# Shaping a minibinder for a VTC domain-containing protein

The target is a VTC domain-containing protein from Bacteroidota.

Target sequence: MARFERKFKINGIERETVVANLRVHPAGFRVLHPDRQVNNIYFDTIDLTTFHQNVAGINQRKKFRMRWYGDDVETMKKSQFEIKIKHNELGTKKVTKCGKLKFSDLSKITDLANEYSETFAPLYPTLMNAYTRSYYTSADGRFRVTIDRNLYYYSLLGQTKFYGYRVEEPGVILEVKYEEADDNLAGFVLQNLPYRHTKSSKYVNGVSLTSMF

Starting binder sequence: SEEEEALEVAKILVENDEELYDFGMDMTAEELHELTEEQKGLDPLMFNIYKVIEKIFLKEKEERQ

All structures and changes in binding described here are computed predictions, untested by experiment.

## Around target Arg30, Leu32 and Pro34

The first variant changes Asp43 to Gln in a binder loop, where the aspartate forms a salt bridge with target Arg30. It is predicted to bind far worse, and the binder can no longer be placed reliably. Glutamine is neutral and longer, so either charge or fit could be responsible. Asp43 stays.

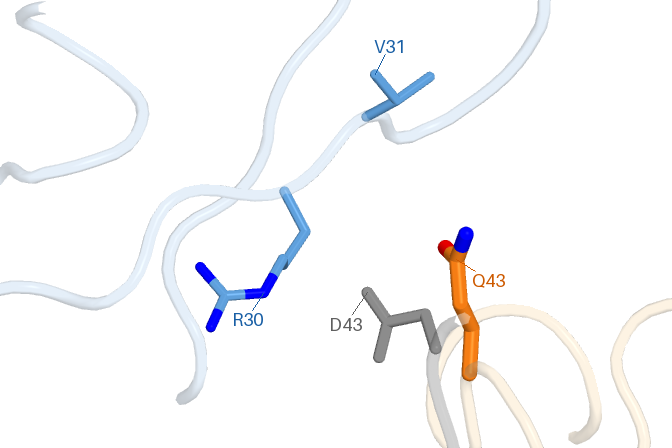
Asp43 to Gln beside target Arg30 and Val31, with the old side chain gray, the new one orange and target residues blue. The close-ups each come from a single predicted structure, whose polar contacts are dashed; only those that persist from model to model count as bonds in the text.

Next come Glu8 to Met, Leu13 to Ile and Asp17 to Glu together. In helix 1, Glu8 grazes target Arg142 and Leu13 rests against target Leu32 and Gly141; loop residue Asp17 pairs with target Arg144. Computed binding goes down, and the set is dropped. Glu17 reaches target Arg3 as well as Arg144, but Ile13 and binder Tyr50 lose their packing against target Leu32. The new shapes may disturb the fit, though no single replacement can be blamed.

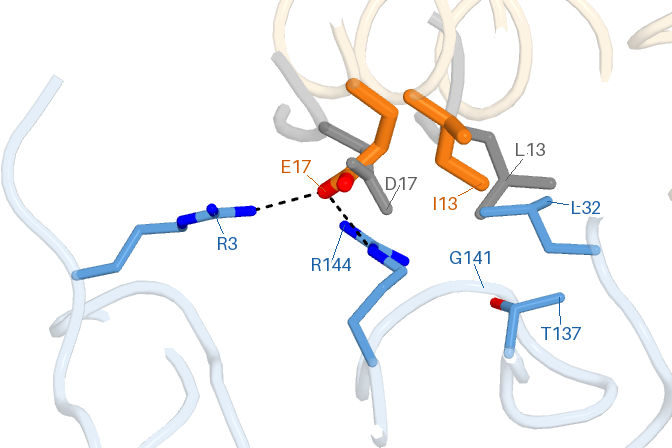
Leu13 to Ile and Asp17 to Glu, with target Arg3, Leu32, Gly141 and Arg144.

Gln39 to Met alters a helix 3 residue that has no lasting contact with the target. The variant ranks higher and becomes the best design so far. Methionine settles against target Val31 and His33, suggesting that a flexible, nonpolar side chain can use a surface that polar glutamine leaves unused.

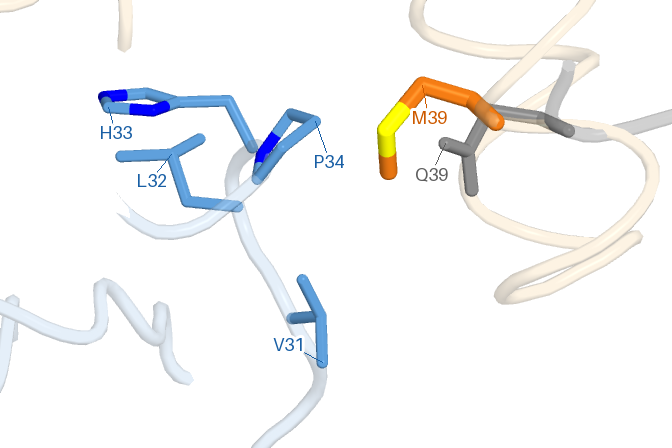
Gln39 to Met near target Val31 and His33, with the old binder superimposed on the new pose.

Glu19 to Arg, Leu20 to Ile and Glu38 to Arg are then combined. Glu19, in helix 2, forms salt bridges with target Arg36 and Arg133 and hydrogen bonds with target Tyr69 and Tyr135. Leu20 only brushes target Leu32 and His33, as Glu38 does target Pro34. The combination is predicted to be very harmful and is discarded. No dependable bound structure emerges; placing arginine among the target's arginines plausibly causes repulsion, although the other replacements may contribute.

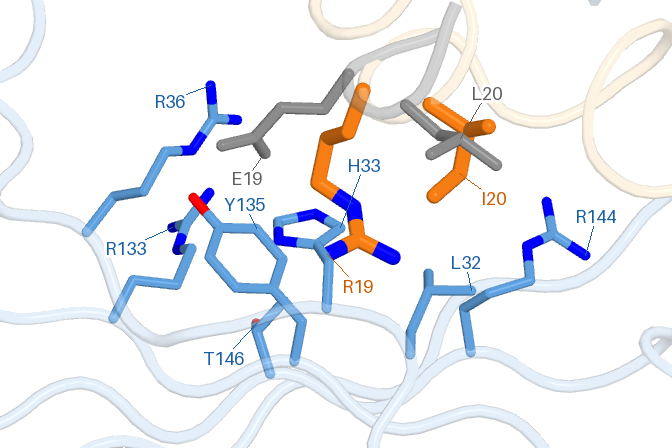
Glu19 to Arg and Leu20 to Ile, overlaid on the earlier pose near target Leu32, Arg36, Arg133 and Tyr135.

Asp43 to Asn revisits the loop, which now only lightly touches target Arg30 and Val31. Computed binding goes down sharply, so aspartate remains. Asparagine lies against target Arg30 and hydrogen-bonds to the Val31 backbone, contacts that do not explain the loss. Because it is nearly aspartate's size, and glutamine also fares poorly, negative charge is probably what matters.

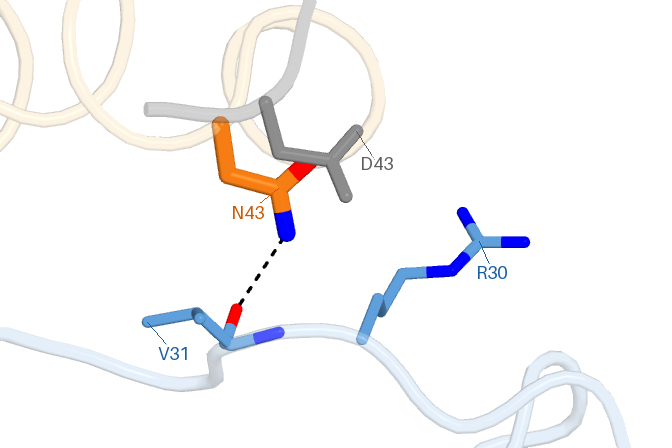
Asp43 to Asn beside target Arg30 and Val31.

Leu35 to Gln replaces a helix 3 side chain that leans on target Pro34. This is expected to enhance affinity, and it joins Met39 in the best design so far. Gln35 makes no persistent target contact, while binder Phe23 gains packing with target Tyr69 and binder Asp26 a salt bridge with target Lys78. The benefit may be indirect, through a shift in how the binder sits.

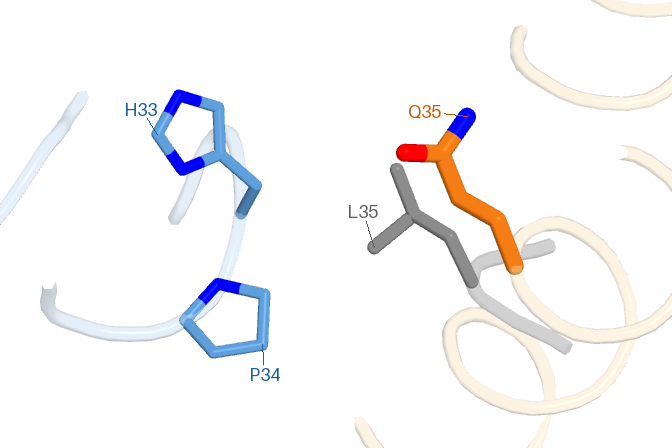
Leu35 to Gln near target His33 and Pro34.

## Helix 2 and its neighbors along the target's strands

Leu13 to Glu, Glu19 to Ser and Leu42 to Ile arrive together. Leu13 contacts target Leu32 and Gly141, Glu19 engages target Arg36, Tyr69 and Tyr135, and Leu42 in helix 3 skims target Pro34. The variant ranks far lower and is set aside. Its placement is uncertain, but a charge against nonpolar surface at position 13 and a short, neutral residue at position 19 could both be costly.

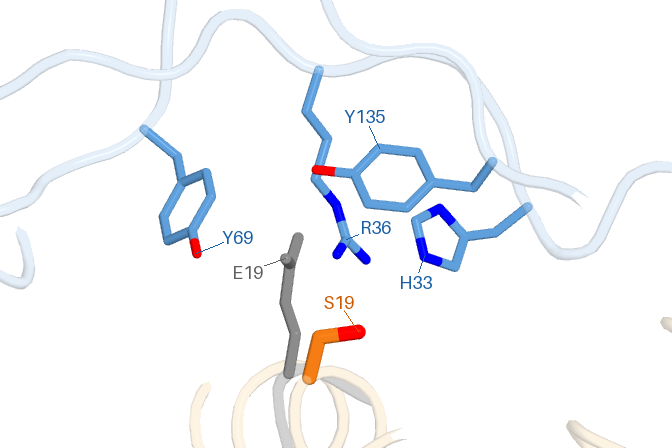
Glu19 to Ser, overlaid on the earlier pose beside target Arg36, Tyr69 and Tyr135.

Asp26 to Asn changes the helix 2 partner of target Lys78. The replacement is expected to reduce affinity and is not kept. A backbone hydrogen bond to that lysine takes the place of the salt bridge, and probably cannot make up for the lost attraction between charges.

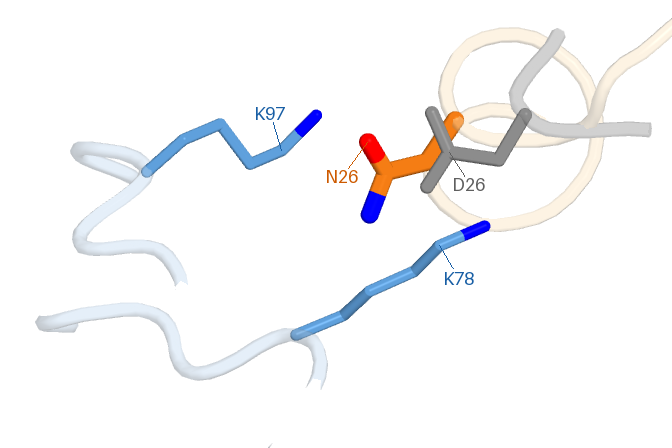
Asp26 to Asn with target Lys78 and Lys97.

Another variant combines Ile12 to Asn, Glu19 to Phe and Asp26 to Glu. Ile12 in helix 1 covers target Gly141 and Arg142, while the acids pair with target Arg36 and Lys78, respectively. It is predicted to bind much worse, with no reliable bound arrangement, and is dropped. Phenylalanine cannot reproduce glutamate's polar bonds and asparagine offers less nonpolar surface than isoleucine, but the effects cannot be separated.

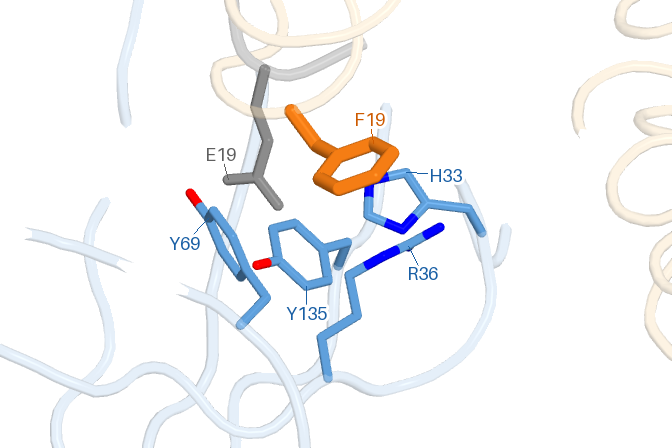
Glu19 to Phe among target His33, Arg36, Tyr69 and Tyr135.

Glu15 to Lys reverses a charge in helix 1 that just reaches target Met1. Computed binding is essentially unchanged, and Glu15 is retained. Lysine makes the same glancing contact, so this position seems too peripheral for its charge to matter much.

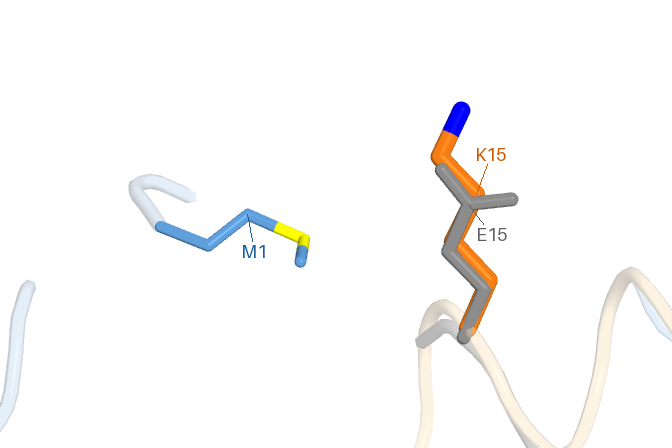
Glu15 to Lys near target Met1.

Asp22 to Glu lengthens a helix 2 acid that pairs with target Lys97. It is predicted to be harmless, but brings no clear gain and is not adopted. Glu22 hydrogen-bonds to target Gln80, while binder Asp26 switches from target Lys78 to Lys97. This exchange of partners may roughly balance out.

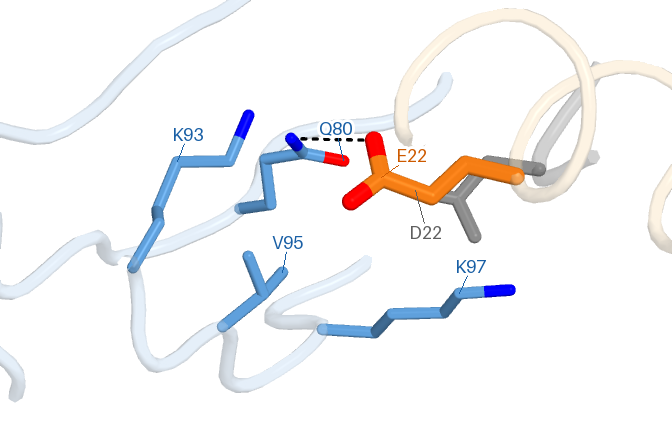
Asp22 to Glu with target Gln80, Lys93 and Lys97.

## Helix 1 near target Asp140 and Arg144

Val9 to Ala is tried with Leu42 to Ile and Ile53 to Met. Val9 sits against target Asp140, Leu42 is marginally in touch with target Pro34, and Ile53 in helix 4 has no stable target partner. The variant ranks much lower and is discarded. Ala9 still meets Asp140, and neither Ile42 nor Met53 holds a target contact. Binder Glu8 and Glu19 lose their salt bridges with target Arg142 and Arg36, though Glu19 gains target Arg133. The smaller alanine might let the binder shift, but its role is not isolated.

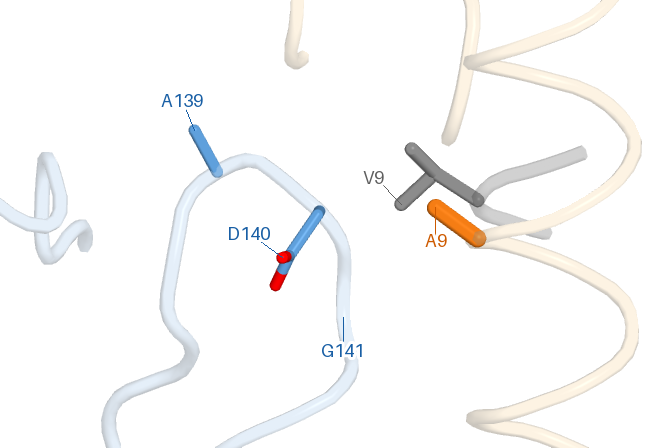
Val9 to Ala beside target Ala139, Asp140 and Gly141.

Asn16 to Phe alters the end of helix 1, where asparagine makes backbone hydrogen bonds with target Arg3 and Arg144 and touches target Glu179. This is expected to reduce affinity greatly, so Asn16 stays. Phenylalanine keeps the Arg3 and Glu179 contacts but loses the bond to Arg144. A bulky ring probably fits poorly in these charged surroundings.

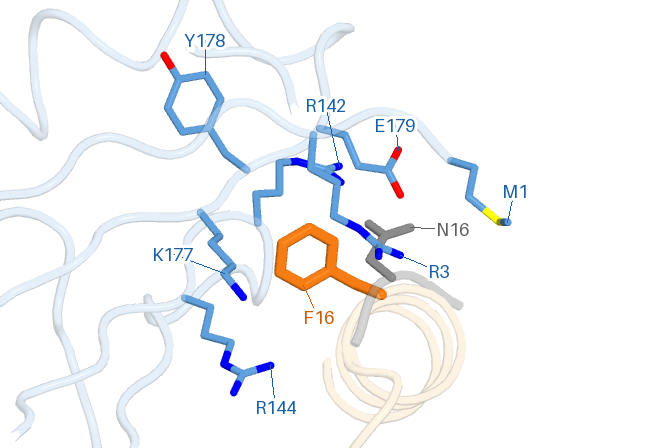
Asn16 to Phe among target Arg3, Arg144 and Glu179.

Val9 to Thr comes with Phe47 to Tyr and Asn48 to Pro. Val9 rests on target Asp140, whereas the other two, in helix 4, have no sustained target contact. Computed binding goes up, and all three enter the best design so far. Threonine, branched like valine, keeps the Asp140 contact and adds a hydrogen bond to the backbone of target Ala139. That is a plausible reason, but Tyr47 and Pro48, still without target partners, could act indirectly: nearby, binder Asp43 moves its salt bridge from target Arg30 to Arg23.

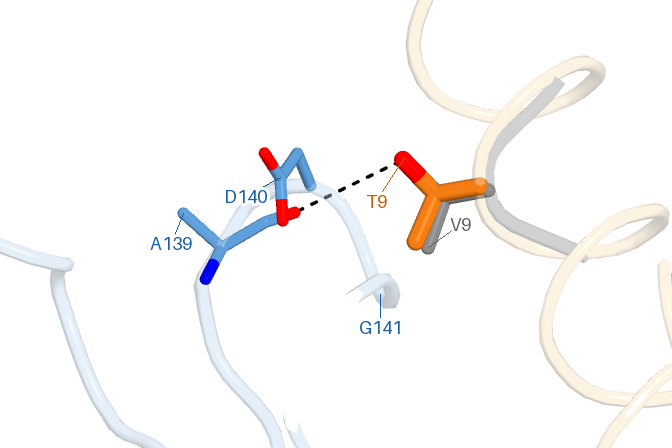
Val9 to Thr beside target Ala139, Asp140 and Gly141.

## Around target Arg36 and Val31

Glu19 to Gln removes the charge but keeps the shape of the residue bonded to target Arg36, Tyr69 and Tyr135. The variant is predicted to bind worse and is not retained. Glutamine hydrogen-bonds to these same partners, which points to the missing salt bridge as the cost.

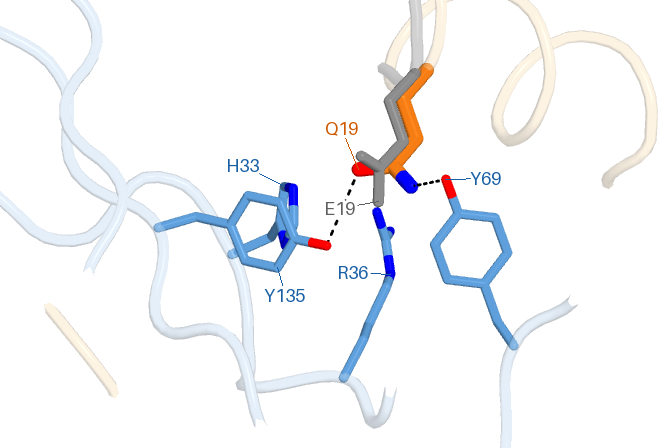
Glu19 to Gln with target Arg36, Tyr69 and Tyr135.

Glu19 to Lys puts a positive charge where glutamate meets that same arginine and tyrosine cluster. It is predicted to be severely harmful, and glutamate stays. The binder finds no trustworthy placement. Repulsion from target Arg36 would explain why reversing the charge costs more than removing it.

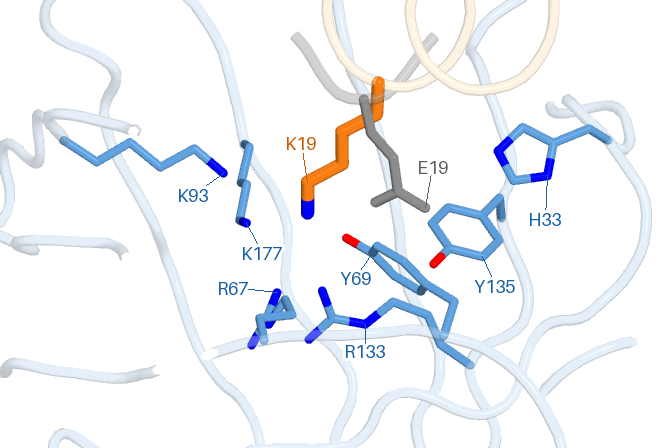
Glu19 to Lys near target Arg67, Tyr69, Arg133 and Tyr135.

Leu42 to Ile, now alone, changes a residue that has come to lie against target Val31 and Pro34. The variant ranks about the same, and leucine is kept. Isoleucine touches the same residues, so this patch appears to accept either nonpolar shape.

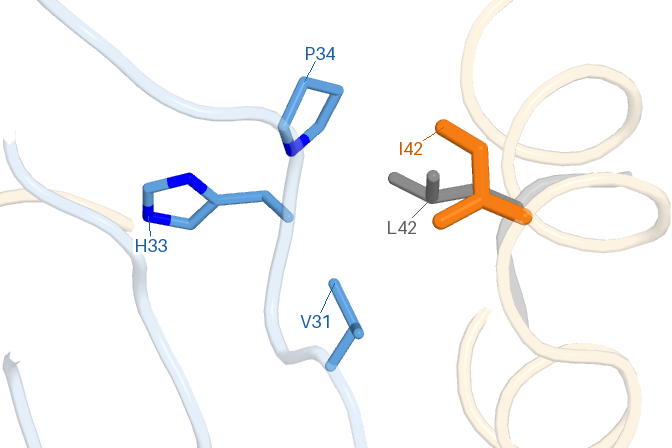
Leu42 to Ile beside target Val31, His33 and Pro34.

## The interface as a whole

The best design overall carries Val9 to Thr, Leu35 to Gln, Gln39 to Met, Phe47 to Tyr and Asn48 to Pro. Its complex is modelled with confidence, and it is predicted to bind far better than the starting binder.

Final binder sequence: SEEEEALETAKILVENDEELYDFGMDMTAEELHEQTEEMKGLDPLMYPIYKVIEKIFLKEKEERQ

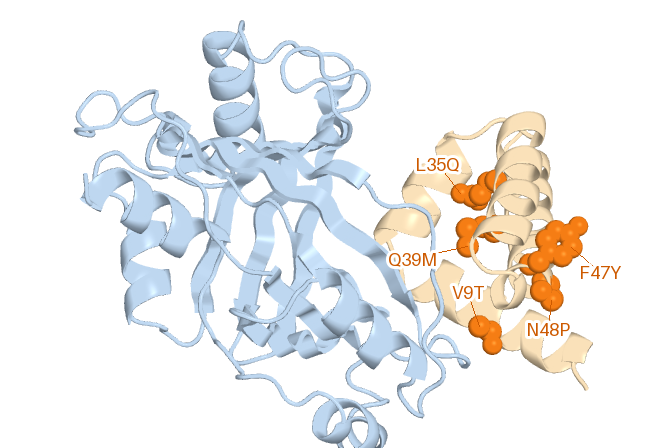
The final complex, with the target pale blue, the binder pale orange and side chains that differ from the start as orange spheres.

The predictions favor acidic binder residues facing the target's basic ones: Glu19 at target Arg36 and the neighboring tyrosines, Asp26 at target Lys78, and Asp43 near target Arg23 and Arg30. They also favor nonpolar cover over target Val31 to Pro34, supplied by binder Met39, Leu13, Met46, Tyr50 and either leucine or isoleucine at 42, although position 35 does better with glutamine. In helix 1, they favor compact, polar Asn16 and, less certainly, threonine at 9. Binder positions 15 and 22 allow some variation. The changes to avoid, by these predictions, are neutralizing binder positions 19, 26 or 43, placing a positive charge at 19, and putting a large aromatic ring at 16.